The target is a 4-vinyl reductase (4VR) domain-containing protein from a Candidatus Firestonebacteria bacterium, possibly just one domain of it: MPADNSNIKGSCIKSVCEFVKADAGEQKWQQIIEKLPALDRAAFFGVILPSKWYPIESYFNLLREIEKQIGGAARPDLGIEIGKKIIADGLNSFYRMMMGILNTSWILTKAPSLWKMYFDKETLTILHVSDGRLEVKIDTPLDPPKMYCCAVMGGILQALESSGGRQCRGQEVKCRANHEACCEYHLTWQMK

The starting design is a 64-residue minibinder: SELQELLDELRAQGNMYGDYVIFFVENGITGSQLEIILKRNAKEFSKEEYEIIERIIKYLKENE

Predicted complex (target, then binder):
């Protein structure tokens, strides 16, 4: 077992599975899995365990196949939708557990630590934060597919919306999938 | 430290709810707050996990 490989928490993959089944059906999910490389297929064919670490390259291959089979120009926001689902699911159980105990607004101040709960070798760095503005950098050791970068932006947008942000908008100003040094996101929202 | 050893024990159980507890402790939850969380979510933890979290609660209350 390579100890230093980059991994993603199974809860994220479970949310992707649920998204695809709801969007395109159980049969389409099976068709996607069947097209994956054998090692990746074996990882996702059975029960996806939420607390287990899965190789992030297997996750990238899953996202590539999802884009191929149900994405494309007709679905320009598919990656964002997937990212929103992942974070909505994660925050839902997290919020239920802490309801009335901890302030949800501090989640953004703890974003680097929260990121490590789901990604063991990728880092999130807050470059700038002010009222209604956030700039973040994601460093990944592997070249991600563009859908991954879109899903990261969707997840950040969902976290902002769940924290009370209104009219949240985001732009990826540097993208590792376009062979730039990192993924860098600039986000804005309105506060009341 | 005793707290870090307890957190490592909980992490080894592999429960996502245990991961949430670790996050809360690392971000300053009080022992009283954690006790409320544990009781509200008792079904999500095995006997072993529950006992580890009780020891964490005791540690936090003694060091408040």
């Amino acid at each position: 077992m390579p100890a230093d490989n980059s991994n993603i928490k199974g809860s994220c993959i479970k949310s992707v599975c649920e998204f695809v089944k709801a969007d395109a059906g159980e049969q389409k999910w099976q068709q996607i899995i069947e097209k994956l490389p054998a090692l990746d297929r074996a990882a996702f064919f059975g029960v996806i365990l939420p607390s287990k670490w899965y190789p992030i390259e297997s996750y990238f291959n899953l996202l590539r196949e999802i884009e191929k089979q149900i994405g494309g120009a007709a679905r320009p926001d598919l990656g964002i939708e997937i990212g929103k689902k992942i974070i909505a699911d994660g925050l839902n159980s997290f919020y239920r557990m802490m309801m009335g105990i901890l302030n949800t607004s501090w989640i953004l101040t703890k974003a680097p630590s929260l990121w490590k709960m789901y990604f063991d070798k990728e880092t999130l760095t807050i470059l700038h934060v002010s009222d209604g503005r956030l700039e973040v950098k994601i460093d990944t050791p592997l070249d991600p597919p563009k859908m991954y970068c879109c899903a990261v932006m969707g997840g950040i947008l969902q976290a902002l919306e769940s924290s009370g942000g209104r009219q949240c908008r985001g732009q990826e100003v540097k993208c590792r999938a376009n062979h730039e040094a990192c993924c860098e996101y600039h986000l804005t929202w309105q506060m009341k | 430290s005793e707290l870090q050893e307890l957190l490592d024990e909980l992490r080894a159980q592999g429960n996502m709810y245990g991961d949430y507890v670790i996050f809360f402790v690392e971000n300053g939850i009080t022992g009283s707050q954690l006790e409320i969380i544990l009781k509200r979510n008792a079904k999500e933890f095995s006997k072993e996990e529950y006992e580890i979290i009780e020891r964490i609660i005791k540690y936090l209350k003694e060091n408040e």

The site centers on the target's S93 to M117, a largely helical stretch rich in hydrophobic side chains, with K9 contributed by a strand. The binder meets it mainly through its second and third helices. All structures and effects on binding described here come from computational prediction, not laboratory measurement.

## Step 1: N41Y

The N41Y variant's predicted grip on the target is looser than before. In the binder's third helix, N41 touches the target's M97, and tyrosine reaches F94 as well. Binder residues Y17, Y20 and R40 also gain contacts, so the contacts alone do not explain the loss.

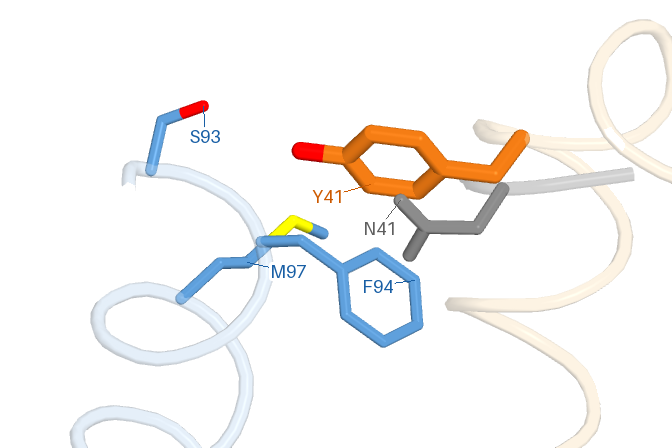
N41Y near the target's S93, F94 and M97, with the old side chain gray, the new one orange and target residues blue. The close-ups each come from a single predicted structure, whose polar contacts are dashed; the discussion ignores those that don't recur across predictions.

## Step 2: M16I

The complex bearing M16I is likely tighter than the starting one. In the second helix, methionine touches only the target's K9, while isoleucine also meets P50. A branched, less flexible side chain may settle better against the proline ring. This becomes the running best.

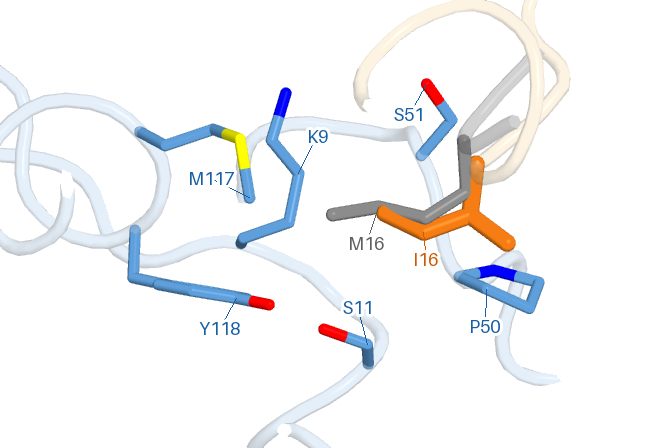
M16I with the target's K9, P50 and S51.

## Step 3: I16V and F23I

For I16V with F23I, predicted binding is much lower. Valine keeps the target's K9 but loses P50. Isoleucine at 23, also in the second helix, keeps W106, L114 and M117 but loses F94, K110 and S113. The binder's D19 also drops its hydrogen bond to the target's S51. Both side chains shrink, and either could be responsible.

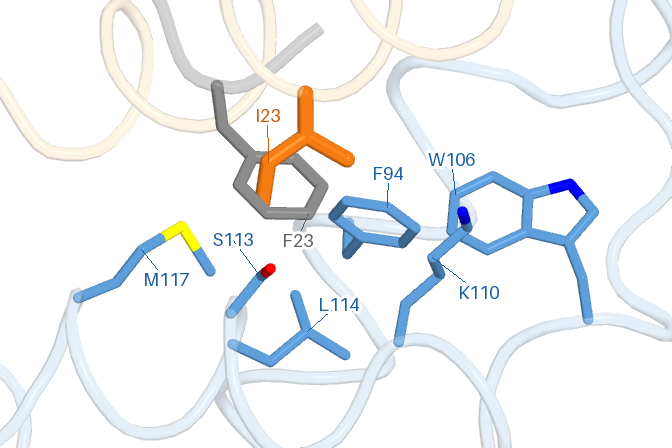
F23I among the target's F94, W106, K110 and L114.

## Step 4: N27H and I37L

This variant's computed affinity falls far below the running best's. The binder's N27, in the second helix, lies against the target's W106 and K110, and its I37, in the third, against M97 and I101. The variant cannot be placed reliably, leaving no new contacts to interpret.

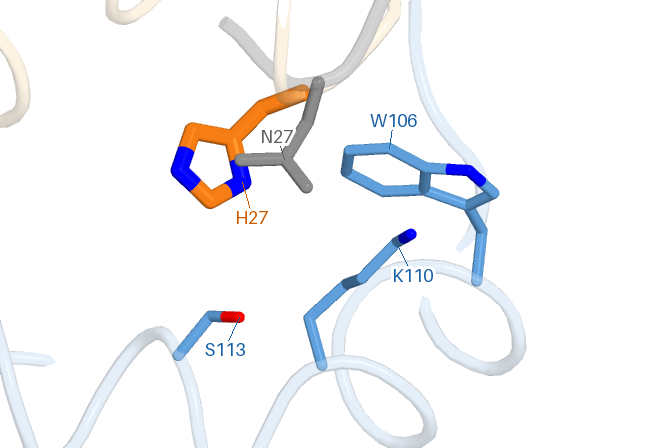
N27H, overlaid on the earlier design's pose, near the target's W106, K110 and S113.

## Step 5: N27W and I37Y

With N27W and I37Y, the modelled grip is far looser. Large aromatics replace the asparagine beside the target's W106 and the isoleucine beside I101, and again no dependable pose emerges. Crowding is plausible, but we cannot assign it to either position.

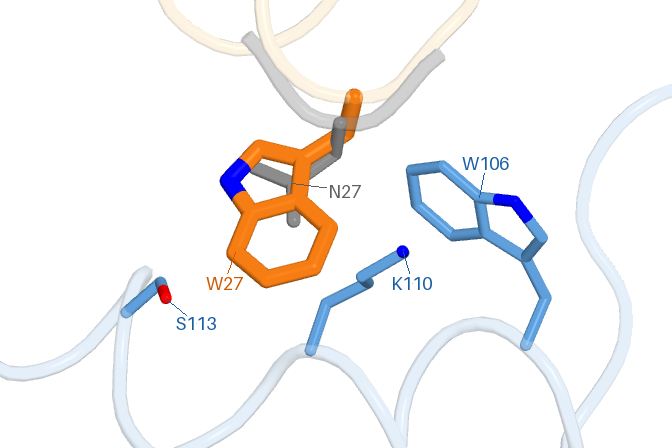
N27W beside the target's W106, K110 and S113.

## Step 6: Y20F

The complex bearing Y20F is likely looser than with the running best. In the second helix, either ring touches the target's S93, F94, M97 and M117, but only tyrosine has a hydroxyl to hydrogen-bond with S93. That bond appears to matter.

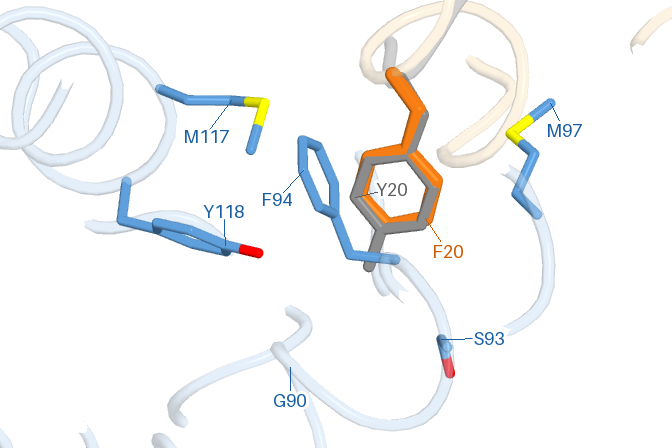
Y20F with the target's S93, F94, M97 and M117.

## Step 7: Y20E

For Y20E, predicted binding is higher. Glutamate gives up the target's M117 but keeps the S93 hydrogen bond and the contacts with F94 and M97, suggesting that a suitable polar tip matters more than a ring. Nearby, the binder's F23 trades M117 for I107, N27 gains a hydrogen bond to S113, and I37 gains M98, all of which may contribute. The running best now carries M16I and Y20E.

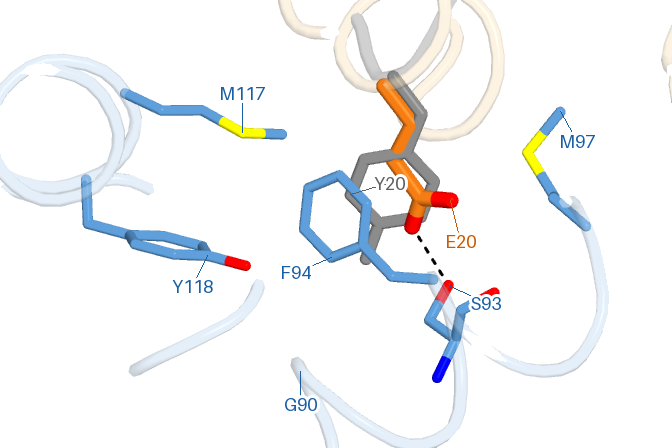
Y20E with the target's S93, F94, M97 and M117.

## Step 8: F23L

The F23L variant has far lower predicted affinity than the running best. The binder's F23 sits among the target's F94, W106, I107, K110, S113 and L114, and with leucine the pose becomes uncertain. This single mutation suggests that hydrophobicity is not enough: the pocket seems to need a broad, flat ring.

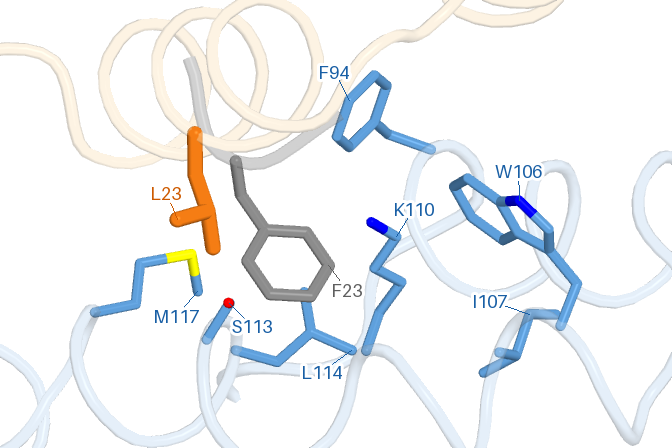
F23L among the target's F94, W106, I107 and L114.

## Step 9: F24Y and I37M

Together, F24Y and I37M greatly loosen the predicted grip. Tyrosine keeps this second-helix position's contacts with the target's F94, M98, L102 and W106, and adds a hydrogen bond to the F94 backbone. Methionine at 37 keeps M98 but exchanges I101 for M97. Burying a hydroxyl in such oily surroundings may cost more than its bond repays, though I37M could equally be the cause.

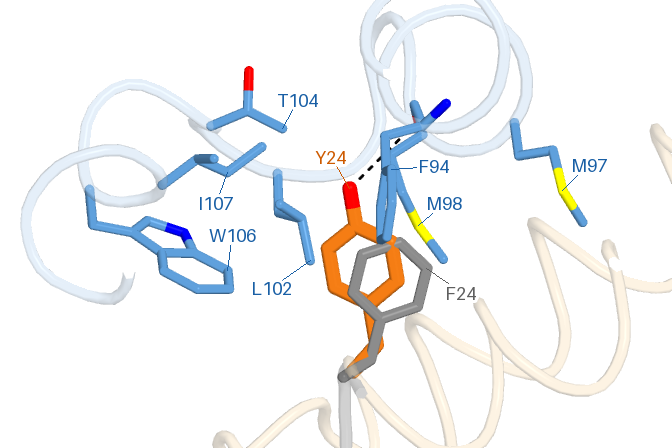
F24Y among the target's F94, M98, L102 and W106.

## Step 10: F23L and N41R

The complex bearing F23L and N41R is likely far looser than with the running best. The binder loses its ring at 23 and the asparagine that hydrogen-bonds to the target's M97 backbone, and its placement is unreliable. F23L alone does similar damage, so we learn only that arginine does not rescue it.

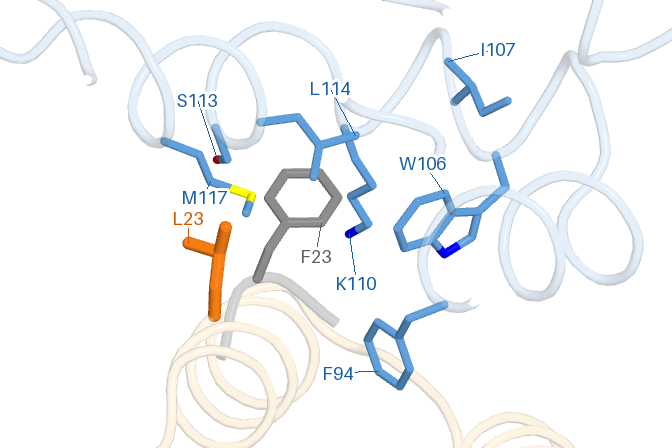
F23L with the target's F94, W106, K110 and S113.

## Step 11: E20K

For E20K, computed binding is much lower, and no trustworthy pose remains. Glutamate can accept a hydrogen bond from the target's S93, whereas lysine is longer, positively charged and only a donor. Polarity alone seems insufficient here.

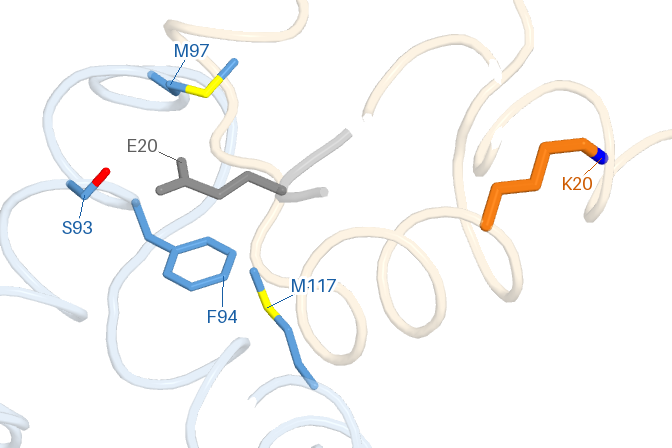
E20K, overlaid on the earlier design's pose, near the target's S93, F94 and M97.

## Step 12: Q33F and R40K

Predicted affinity for this variant is far below the running best's. In the third helix, phenylalanine at 33 keeps the target's I101 and adds M98. Lysine at 40 touches M99 but lacks arginine's hydrogen bond to its backbone. Meanwhile, the binder's F23 loses W106 and I107, and I36 loses I101. The missing bond or a shift caused by the new ring could each explain the drop.

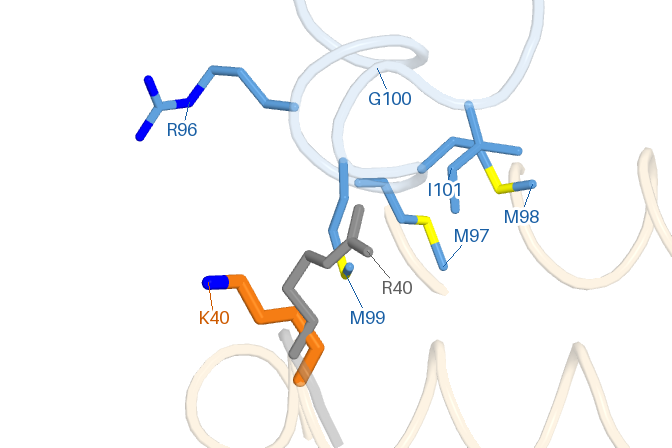
R40K beside the target's M97, M99, G100 and I101.

## Step 13: E20D

The E20D variant's modelled grip is far looser, and its position on the target is uncertain. Aspartate keeps the negative charge but is one carbon shorter. It may fall short of the target's S93, which would make reach as important as charge.

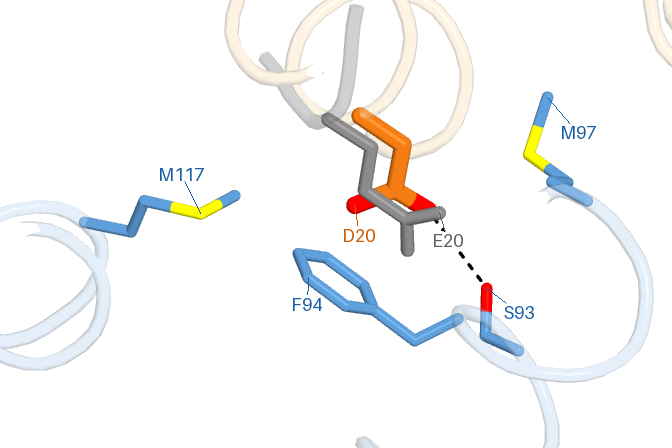
E20D near the target's S93, F94 and M97.

## Step 14: E20L

The complex bearing E20L is likely much looser than with the running best. Leucine touches the target's S93, F94 and M97 and adds M117, but cannot hydrogen-bond to S93. The binder's F23 loses I107, F24 loses W106, and N27 loses its bond to S113. As with Y20F, nonpolar contact seems a poor substitute for the S93 bond.

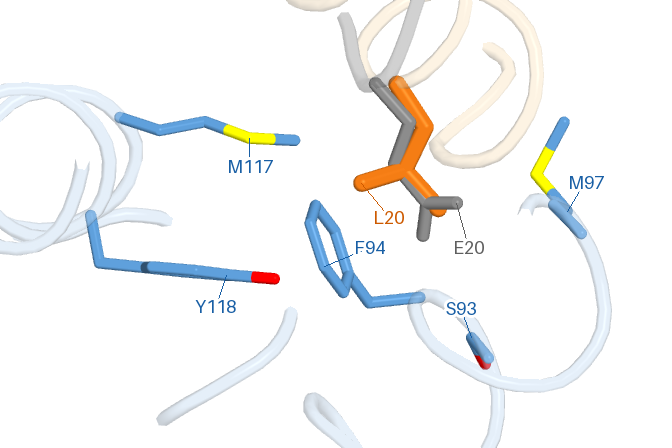
E20L with the target's S93, F94, M97 and M117.

## Step 15: I37G and R40Q

For I37G with R40Q, predicted binding is much lower, with no reliable pose. Glycine removes the side chain touching the target's M98 and I101 and tends to destabilize helices. Glutamine may be too short to reach the M99 backbone as arginine does. Their effects cannot be separated.

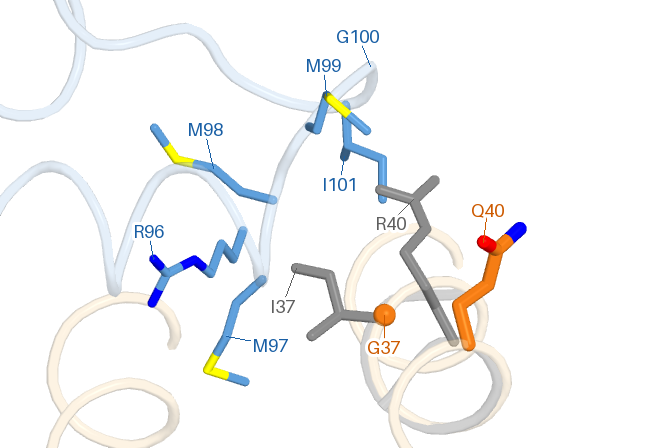
I37G and R40Q, overlaid on the earlier design's pose, near the target's M98, M99 and I101.

## Step 16: N27Q

The N27Q variant's predicted affinity is similar to the running best's. The longer amide still touches the target's W106 and K110 but loses the hydrogen bond to S113, while the binder's F23 loses I107. Neither contact appears essential. The running best keeps N27.

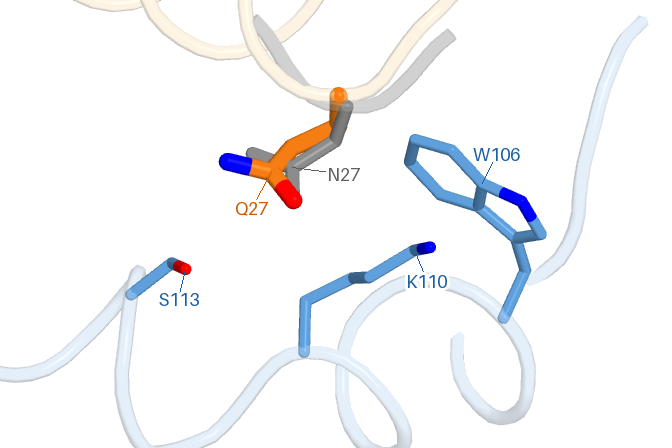
N27Q beside the target's W106, K110 and S113.

## Step 17: Y17H and I36M

With Y17H and I36M, the predicted grip is tighter than before. Histidine in the second helix touches the target's M97, as tyrosine does, and methionine in the third touches I101, as isoleucine does. The binder's Q33 gains L102. These modest changes do not clearly explain the improvement, and neither mutation can be credited alone. Both are kept.

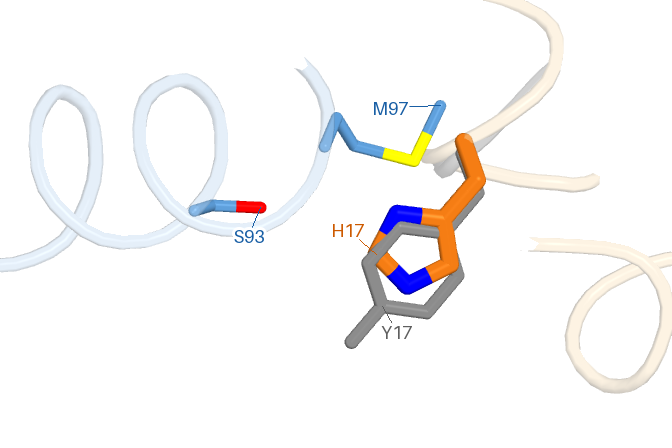
Y17H near the target's S93 and M97.

## The resulting design

The best design overall carries M16I, Y17H, Y20E and I36M. It has a confidently modelled interface and is predicted to bind far better than the start: SELQELLDELRAQGNIHGDEVIFFVENGITGSQLEMILKRNAKEFSKEEYEIIERIIKYLKENE

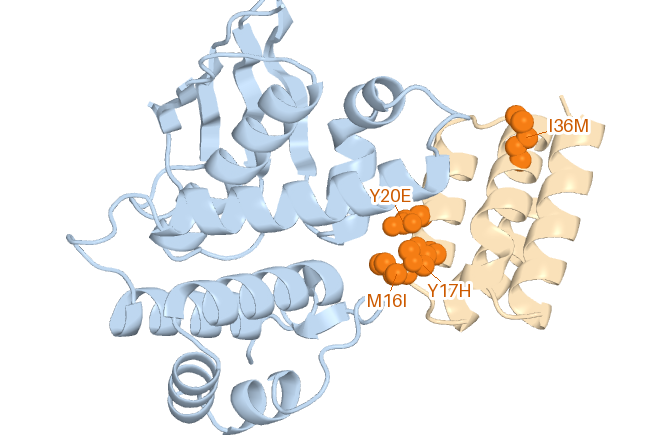
The whole final complex, with the target pale blue, the binder pale orange and side chains that differ from the start as orange spheres.

## What this target wants

The predictions favor an aromatic center on the binder's second helix. F23 sits between the target's F94, W106 and L114, and should not shrink to leucine. F24, against M98 and L102, is best left as phenylalanine, though it is never changed alone.

Binder position 20 favors a side chain able to reach the target's S93 and accept a hydrogen bond: glutamate does best, and tyrosine beats phenylalanine. Aspartate, lysine and leucine are ones to avoid. Isoleucine suits position 16, against K9 and P50, while the neighboring D19 forms a salt bridge with K9 and a hydrogen bond to S51. Position 27 accepts either amide, and H17 is favored together with M36.

On the third helix, the favored design keeps I37 against the target's M98 and I101, with R40 and N41 bonding to the M99 and M97 backbone. Evidence for I37 and R40 comes only from paired mutations. Avoid adding bulk just to gain contacts: tyrosine at 41 touches more of the target yet lowers predicted binding.